# Tuning a nanobody against a DUF4160 protein

The starting design was a nanobody of 122 residues, modelled against a DUF4160 domain-containing protein from Gammaproteobacteria. Every structure you will hear about was computed, and every verdict on binding came from a prediction, with nothing measured.

The starting nanobody: QVQLQESGGGLVQAGGSLRLSCAASGRTDSTDTTGWFRQAPGKEREFVAAVRLRSGTTYNADSVKGRFTISRDNAKNTVSLQMNSLKPEDTAVYYCAAAGRNALLESLYNYWGQGTQVTVSS

Its target: MPEILKKLLGLKFVMYYLDNDSHNRPHVHVEYGEHRASIAIDDIELLAGYLPAKKLVKAEKYIEQHKSELLNEWNKAVKGVTIKRVN

In silico complex, binder last:
């Protein structure tokens, strides 16, 4: 089951437990309506998917501001440890 | 290091068109995204448009959708902004900027040109 870390103006920031896929980089999934994107936490790079420009910038800013917390939750998620909402 | 030089700014009547160019030199293979930002007097700098250099994916601010078109020429290391249906509120200094990653957030752009003035008279 995915965990919703944050909802912000129609954006959902989501992590999946044990998400050690082929990206092999700490990342967060961002959803906006039908749009889906994966963004690296460390350097805030769009790894896959698409968001409209205004929403992508908001997502990038949120990740920049909460980088340490998101990295901590990602490390827990890949090990199957319960993760918490990030403010 | 990457150096960016804008050209094509000037004075134009409302409803007119301008084409801005951004020439990149130096280590241009270290950049992934090139974009345009603008700053009007007394306002904060704002995103206008960007293009991902490898894929050609483009992004536009809502205020310029349908009027401005960003394009790239990888052989010449240039990015252009075609500005149509110009309005007085488009008056600003336009900056070319480049980032080493696929991102749009202004703080992630490491290289900036000196800016070119665009003035749209009514």
């Amino acid at each position: 089951m995915p965990e919703i870390l944050k909802k912000l103006l129609g954006l959902k920031f989501v992590m999946y437990y044990l998400d050690n896929d082929s990206h092999n980089r700490p990342h967060v999934h961002v959803e906006y309506g039908e749009h889906r994107a994966s963004i690296a936490i460390d350097d805030i790079e769009l790894l896959a998917g698409y968001l409209p420009a205004k929403k992508l910038v908001k997502a990038e800013k949120y990740i920049e501001q909460h980088k340490s917390e998101l990295l901590n939750e990602w490390n827990k998620a890949v090990k199957g440890v319960t993760i918490k909402r990030v403010n | 290091q990457v150096q960016l030089q804008e050209s094509g700014g000037g004075l134009v009547q409302a409803g007119g068109s301008l084409r801005l160019s951004c020439a990149a030199s130096g280590r241009t293979d270290s950049t992934d995204t090139t974009g345009w930002f603008r700053q009007a007097p007394g306002k904060e700098r704002e995103f206008v448009a960007a293009v991902r250099l490898r894929s050609g994916t483009t992004y536009n601010a809502d205020s310029v959708k349908g009027r401005f078109t960003i394009s790239r020429d990888n052989a010449k290391n240039t990015v252009s902004l075609q500005m149509n249906s110009l309005k007085p509120e488009d008056t600003a200094v336009y900056y070319c900027a480049a980032a080493g990653r696929n991102a749009l957030l202004e703080s992630l752009y490491n290289y900036w040109g000196q800016g070119t003035q665009v003035t749209v008279s009514s």

I number each chain sequentially, without an antibody numbering scheme. The nanobody lay across a target helix and the loop before it, making most of its contacts through CDR3. Its Arg101 and Asn102 hydrogen-bonded to that loop's backbone at Asp43 and Leu46, while its Leu108 rested on the loop's Ile44. Nanobody Leu104, Leu105 and Ser107 followed the helix from Ala53 to Glu64. From CDR2, Tyr59 leaned on target Tyr50, Ala53 and Leu56, and from CDR1, Asp32 sat near target Glu45.

At each step, a script made substitutions in the current lead, the best design up to that point. Substitutions always refer to the nanobody.

## 1. Asp32 to Lys, Arg101 to Lys and Ala103 to Arg

Asp32 had faced the like charge of target Glu45. Arg101 had lain against that glutamate and bonded to the backbone of target Asp43, while Ala103 only grazed target Ile44 and Glu60. If I had to sum up the prediction for this trio in a word, it'd be better.

Lys32 formed a salt bridge with Glu45, Lys101 formed bridges with both Asp43 and Glu45, and Arg103 hydrogen-bonded to the Asp43 backbone. Nanobody Asn102 lost its packing and one hydrogen bond with target Leu46. Added positive charge plausibly suited this acidic loop, though I can't credit any one substitution. All three went into the new lead.

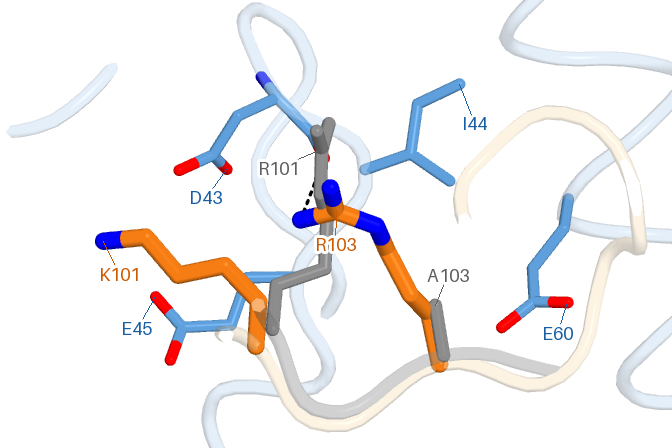
Arg101 to Lys and Ala103 to Arg beside target Asp43, Ile44, Glu45 and Glu60, with old side chains gray, new ones orange and target residues blue. Only one of the repeated predictions is pictured each time, with dashes for its possible hydrogen bonds; the discussion ignores those that don't recur across predictions.

## 2. Thr57 to Arg

Thr57, in CDR2, had rested against target Tyr50. Arginine in its place: a worse binder, by prediction.

The arginine still touched Tyr50 and gained no new partner, so the contacts don't explain the decline. The lead kept its threonine.

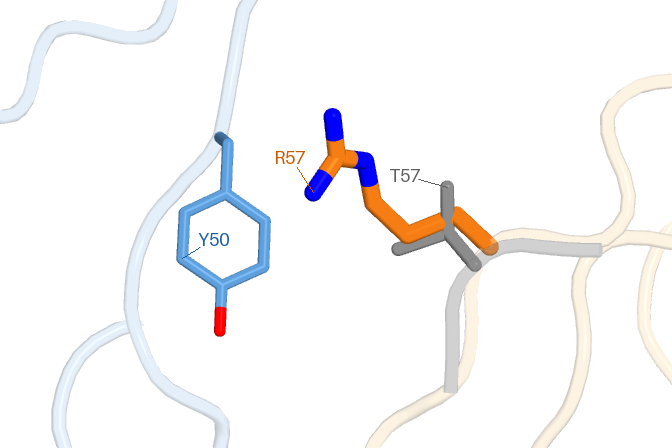
Thr57 to Arg, shown with target Tyr50.

## 3. Leu104 to Asp

Leu104 had nestled against Ala53, Leu56 and Val57 of the target helix, with its backbone hydrogen-bonded to target Glu60. Where aspartate was put in, the predicted affinity slipped a long way.

No reliable bound arrangement emerged. A carboxylate is costly to bury against nonpolar side chains, and this one would also have been near Glu60, so it was probably a mismatch twice over. Leucine stayed.

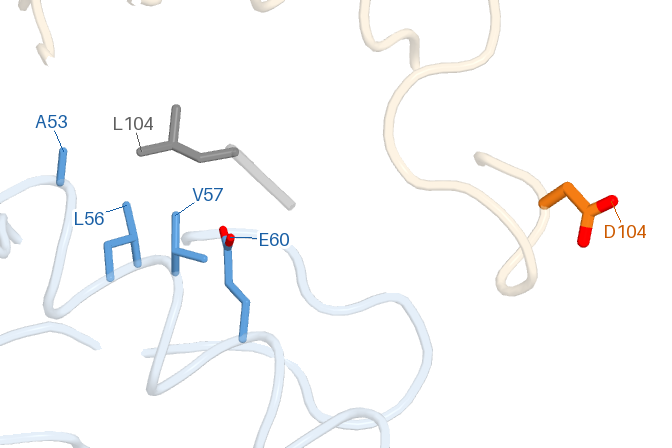
Leu104 to Asp, laid onto the earlier design's pose, with target Ala53, Leu56, Val57 and Glu60.

## 4. Leu105 to Pro

Leu105 had lain along target Glu60 and Lys61, and its backbone also bonded to Glu60. In the proline variant, the modelled interaction was greatly weakened.

The complex could not be modelled with confidence. Proline has no backbone NH to donate and restricts how a loop can bend, so it may have both removed the bond to Glu60 and distorted CDR3. It was dropped.

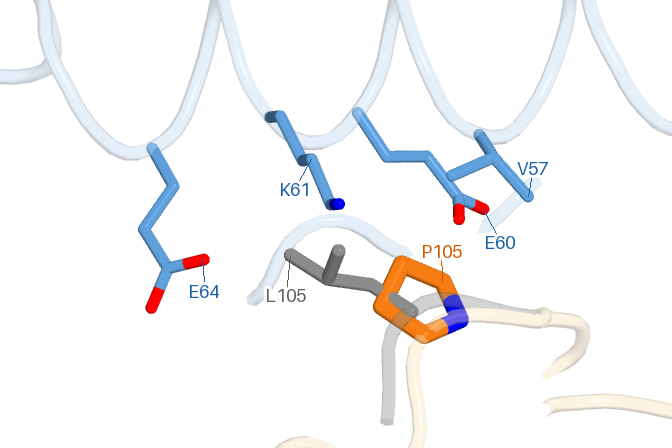
Leu105 to Pro beside target Val57, Glu60, Lys61 and Glu64.

## 5. Arg103 to Asp

Arg103 had hydrogen-bonded to the backbone of target Asp43. Computed for aspartate here: much weaker binding.

The variant had no dependable placement on the target. Aspartate would have brought negative charge into the neighborhood of target Asp43, Glu45 and Glu60, and it could not have donated a hydrogen bond as arginine does. Repulsion seemed a likely cause, and arginine remained.

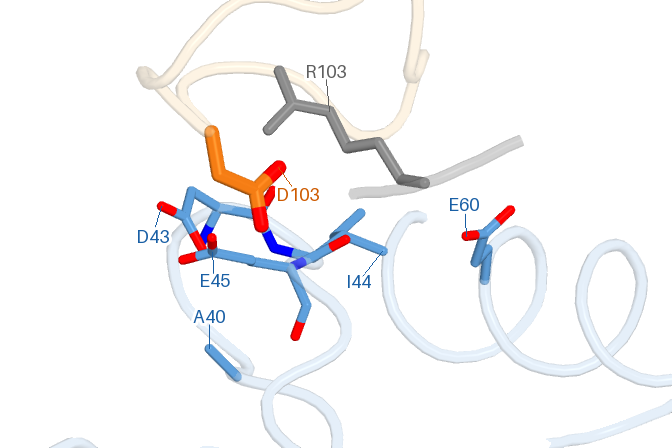
Arg103 to Asp, superimposed on the earlier design's pose, with target Ala40, Asp43, Ile44, Glu45 and Glu60.

## 6. Leu104 to Val

This step returned to the leucine that covered target Ala53, Leu56 and Val57. Valine yielded a binder predicted to grip the target far less firmly than the current lead.

It kept the backbone bond to target Glu60 and still touched Leu56 and Val57, but no longer reached Ala53. Valine is one carbon smaller and branches closer to the backbone. I inferred that being nonpolar was not enough here, and that reach and shape mattered too. Valine was not retained.

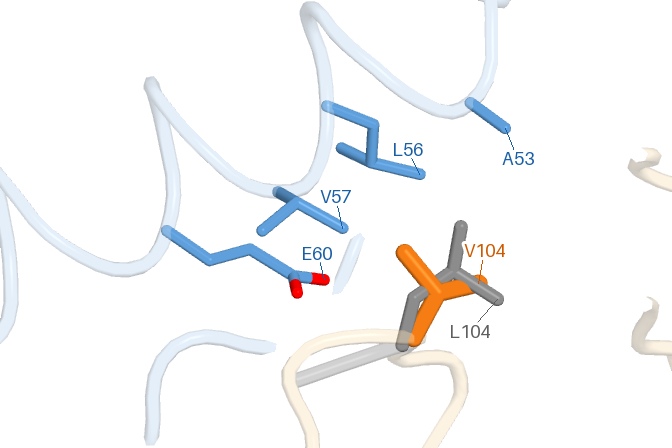
Leu104 to Val against target Ala53, Leu56, Val57 and Glu60.

## 7. Arg103 to Trp

Arg103, with its bond to the backbone of target Asp43, was now exchanged for a large aromatic residue. In a word, the prediction for tryptophan was worse.

Trp103 also bonded to that backbone and added packing on target Ile44. But nanobody Asn102, next door, lost its backbone-to-backbone hydrogen bond with target Leu46. The bulky ring may have nudged CDR3 out of place, and the positive charge was gone as well. The lead was unchanged.

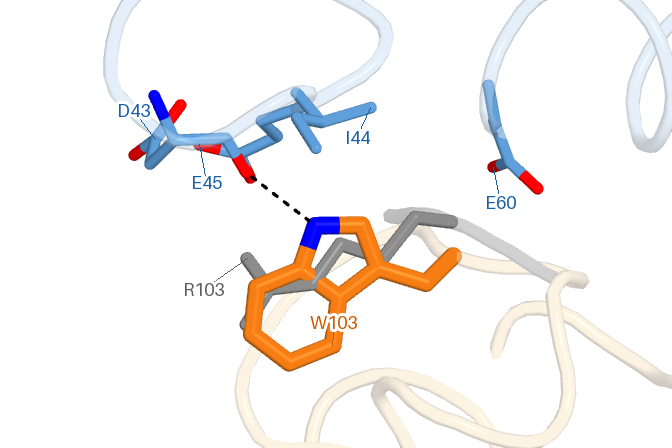
Arg103 to Trp among target Asp43, Ile44, Glu45 and Glu60.

## 8. Tyr59 to Phe, Leu105 to Phe and Ser107 to Glu

Tyr59 had touched target Tyr50, Ala53 and Leu56. Leu105 had met target Glu60 and Lys61, and Ser107 had hydrogen-bonded to target Glu64. The three substitutions together: a far worse predicted binder.

There was no trustworthy complex to inspect. Glu107 would have faced a like charge in Glu64, but the lost hydroxyl at 59 or the added bulk at 105 could also have contributed. None was carried forward.

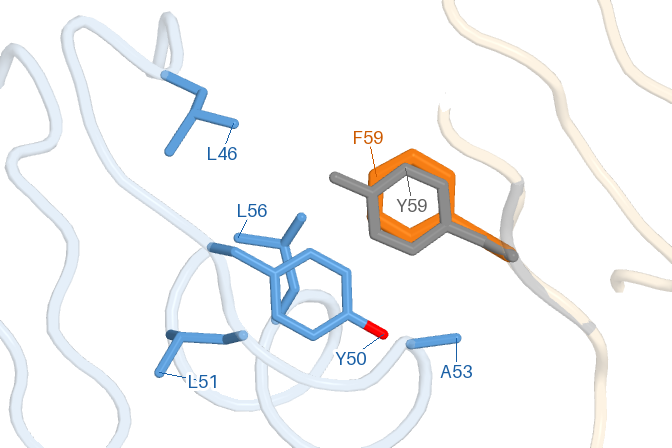
Tyr59 to Phe, laid onto the earlier design's pose, with target Leu46, Tyr50, Leu51, Ala53 and Leu56.

## 9. Tyr59 to Asn

Tyr59 had spread its ring across target Tyr50, Ala53 and Leu56, where the loop runs into the helix. With asparagine there, the computed affinity fell steeply.

The prediction settled on no clear binding mode. A short, polar amide probably could not cover the largely nonpolar surface that the ring had covered. Tyrosine stayed.

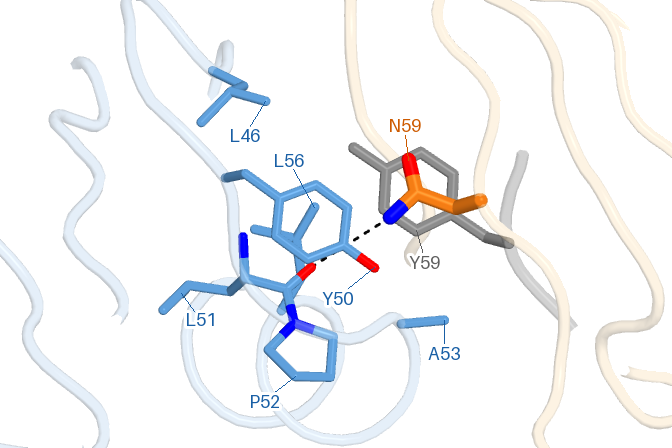
Tyr59 to Asn near target Leu46, Tyr50, Leu51, Pro52, Ala53 and Leu56.

## 10. Leu104 to Ser

Leu104, seated on target Ala53, Leu56 and Val57, was replaced by a small, uncharged residue. In the serine variant, the predicted interaction was severely weakened.

Its position on the target was uncertain. Serine brought no charge to clash with target Glu60, which suggested that losing leucine's nonpolar bulk was damaging enough by itself. The substitution was set aside.

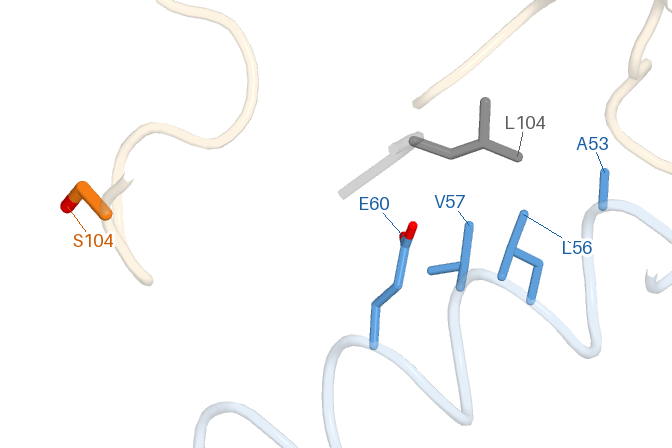
Leu104 to Ser, placed on the earlier design's pose, with target Ala53, Leu56, Val57 and Glu60.

## 11. Tyr59 to Val

Here the tyrosine resting on target Tyr50, Ala53 and Leu56 became a compact, nonpolar residue. Computed for valine: far weaker binding.

No convincing complex formed in the model. Taken with asparagine, this suggested that a short side chain, polar or not, could not span those three target residues. The lead kept Tyr59.

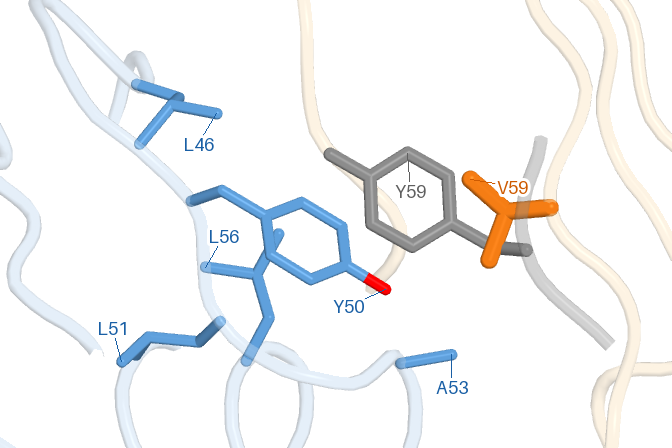
Tyr59 to Val beside target Leu46, Tyr50, Leu51, Ala53 and Leu56.

## 12. Thr57 to Asp, Leu104 to Ala and Leu105 to Val

Thr57 had touched target Tyr50, while the two leucines had covered the target helix from Ala53 to Lys61. This set yielded a binder expected to hold the target much less firmly than the current lead.

The model offered no reliable contacts. Since valine and serine had each been costly at 104, alanine was a natural suspect, but the three effects could not be separated. All were discarded.

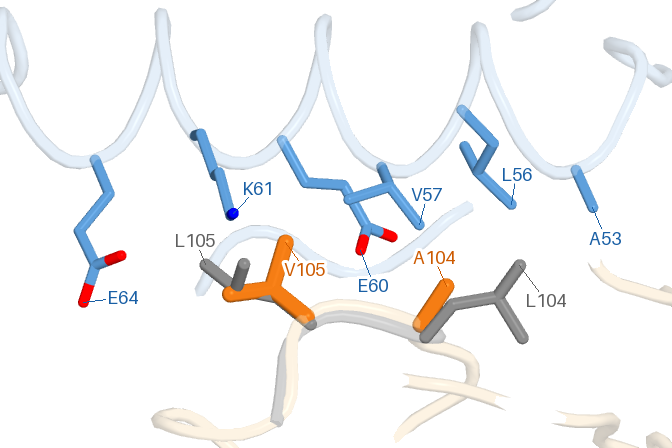
Leu104 to Ala and Leu105 to Val along target Ala53, Leu56, Val57, Glu60, Lys61 and Glu64.

## 13. Leu104 to Trp

This time the leucine on target Ala53, Leu56 and Val57 gave way to the largest side chain. If I had to sum up tryptophan's predicted effect, it'd be much worse.

The variant could not be confidently positioned. Tryptophan had nonpolar surface to spare, so I suspected its rigid rings did not fit while the backbone stayed within reach of target Glu60. The site seemed to limit size in both directions, and leucine remained.

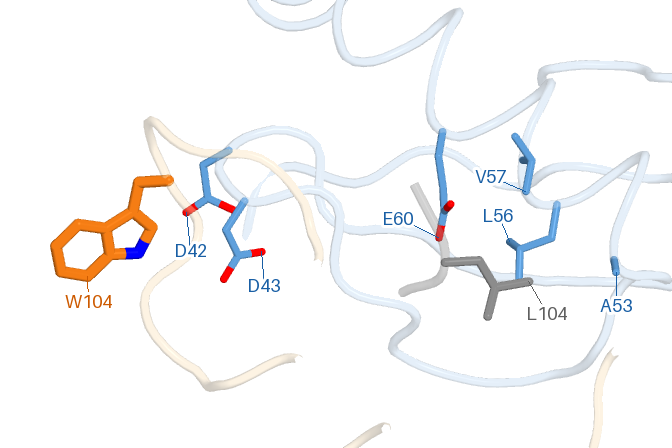
Leu104 to Trp, laid onto the earlier design's pose, with target Asp42, Asp43, Ala53, Leu56, Val57 and Glu60.

## 14. Tyr59 to Trp, Arg103 to His and Leu108 to Ile

Tyr59 had leaned on target Tyr50, Ala53 and Leu56, Arg103 had bonded to the target's Asp43 backbone, and Leu108 had rested on target Ile44. These three together: a much poorer binder in the prediction.

The bound arrangement was unresolved. Each substitution broadly kept its residue's character, whether aromatic, polar or aliphatic, but changed its shape, and histidine also gave up most of the charge. I couldn't tell which mattered, and none was kept.

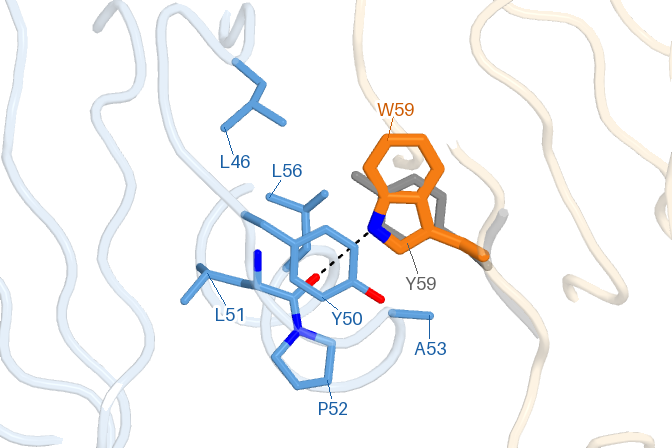
Tyr59 to Trp with target Leu46, Tyr50, Leu51, Pro52, Ala53 and Leu56.

## 15. Lys32 to Gln

Lys32, in CDR1, had formed a salt bridge with target Glu45. Where glutamine took its place, the predicted affinity was essentially preserved.

Gln32 only brushed Glu45, so that bridge apparently contributed little, perhaps because nanobody Lys101 already paired with the same glutamate. If this position had helped in the first step, removing aspartate's repulsion may have been enough. With no clear gain, the lead kept Lys32.

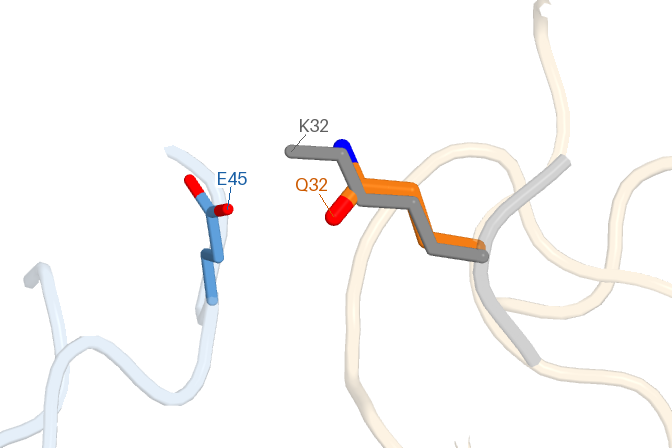
Lys32 to Gln beside target Glu45.

## 16. Thr31 to Ile, Lys101 to Arg and Arg103 to Trp

Thr31 had made no lasting contact with the target. Lys101 had bridged to target Asp43 and Glu45, and Arg103 had bonded to the Asp43 backbone. In this triple variant, the computed interaction was sharply weakened.

Ile31 made no lasting contact either, and Arg101 kept both salt bridges. Trp103 packed on target Ile44 and bonded to the backbone there and at Asp43. As with tryptophan alone, nanobody Asn102 lost its backbone bond to target Leu46, which hinted again at a displaced CDR3. The contacts didn't explain why the drop was larger this time. The lead stood.

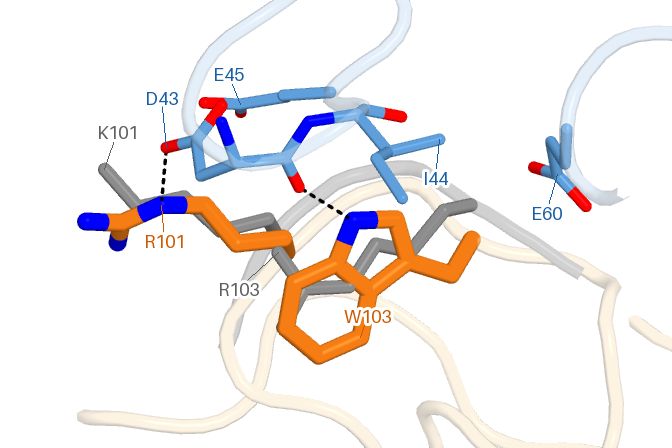
Lys101 to Arg and Arg103 to Trp beside target Asp43, Ile44, Glu45 and Glu60.

## 17. Arg52 to Phe

Arg52, in CDR2, had made only glancing contact with target Leu46 and Gly49. Computed for phenylalanine: tighter binding.

Phe52 packed against Leu46. A flat, nonpolar ring probably suited that leucine better than a charged, flexible arginine had. Because the substitution came alone, it could take the credit, and it joined the current lead.

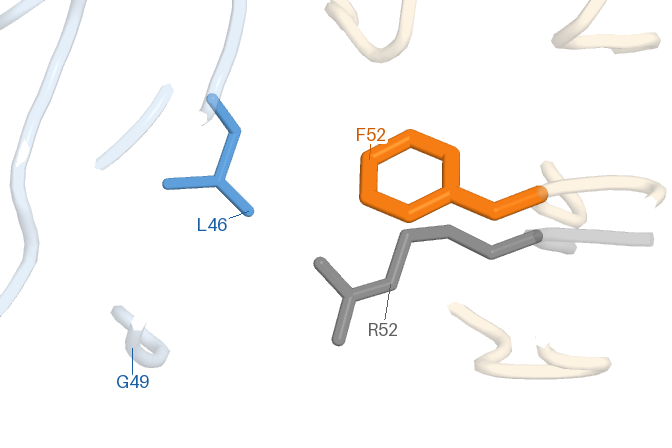
Arg52 to Phe with target Leu46 and Gly49.

## 18. Arg103 to Phe, Leu104 to Lys and Ser107 to Asn

In the updated lead, Arg103 both bonded to the target's Asp43 backbone and lay against its Ile44. Leu104 still covered target Ala53, Leu56 and Val57, and Ser107 bonded to target Glu64. Changing all three yielded a binder predicted to grip far less firmly than that lead.

No well-defined complex emerged. Phenylalanine's side chain could offer no hydrogen bond, and lysine would have put a charge on the nonpolar patch. Either might have hurt, as might asparagine, and the set was dropped.

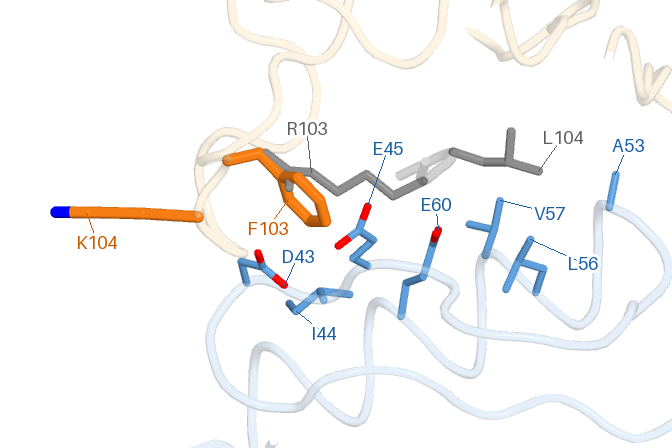
Arg103 to Phe and Leu104 to Lys, laid onto the earlier design's pose, with target Asp43, Ile44, Glu45, Ala53, Leu56, Val57 and Glu60.

## 19. Leu104 to Asn

Leu104, on target Ala53, Leu56 and Val57, was swapped for a polar residue with a similar branching pattern. My summary of the prediction for asparagine would be far worse.

The model could not place it with any assurance. A leucine-like outline apparently did not suffice without a nonpolar surface, so leucine stayed.

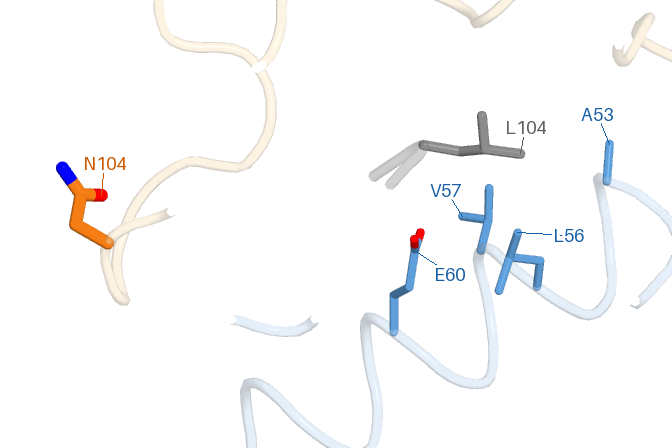
Leu104 to Asn, superimposed on the earlier design's pose, with target Ala53, Leu56, Val57 and Glu60.

## What this target wants from a binder

The best design overall came from step 17: QVQLQESGGGLVQAGGSLRLSCAASGRTDSTKTTGWFRQAPGKEREFVAAVFLRSGTTYNADSVKGRFTISRDNAKNTVSLQMNSLKPEDTAVYYCAAAGKNRLLESLYNYWGQGTQVTVSS

It carried Asp32 to Lys, Arg52 to Phe, Arg101 to Lys and Ala103 to Arg. Its interface was modelled with confidence, and it was predicted to bind far better than the starting design.

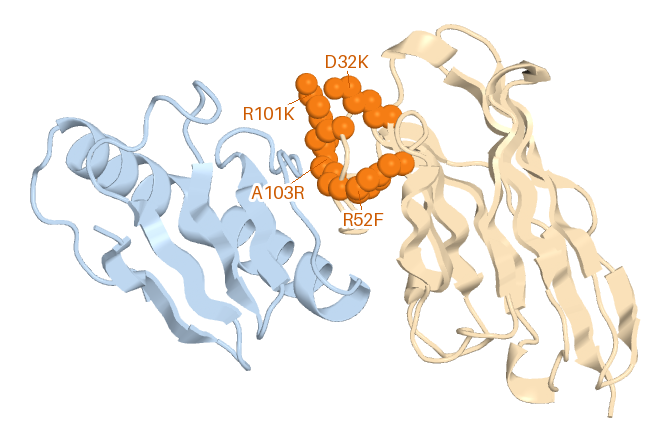
The final complex, with the target pale blue, the nanobody pale orange and the side chains that differ from the start as orange spheres.

So what did the predictions favor? On the target's nonpolar surface, they favored a close fit. Nanobody position 104 needed leucine against target Ala53, Leu56 and Val57, and the smaller, larger, polar and charged replacements all fared badly. Position 59 did best with tyrosine, although other aromatics were tried only in combinations. Phenylalanine at 52 added useful packing on target Leu46.

Near the target's acidic Asp43 and Glu45, they favored positive hydrogen-bond donors, with lysine at nanobody position 101 and arginine at 103. Position 32 accepted lysine or glutamine about equally.

They also favored keeping CDR3's backbone bonds, from Asn102 to target Leu46 and from Leu104 and Leu105 to target Glu60. Ser107 and Leu108 completed the interface at target Glu64 and Ile44, though neither was changed alone.

By these predictions, the things to avoid were any departure from leucine at 104, short side chains at 59, proline at 105, aspartate or tryptophan at 103, and arginine at 57.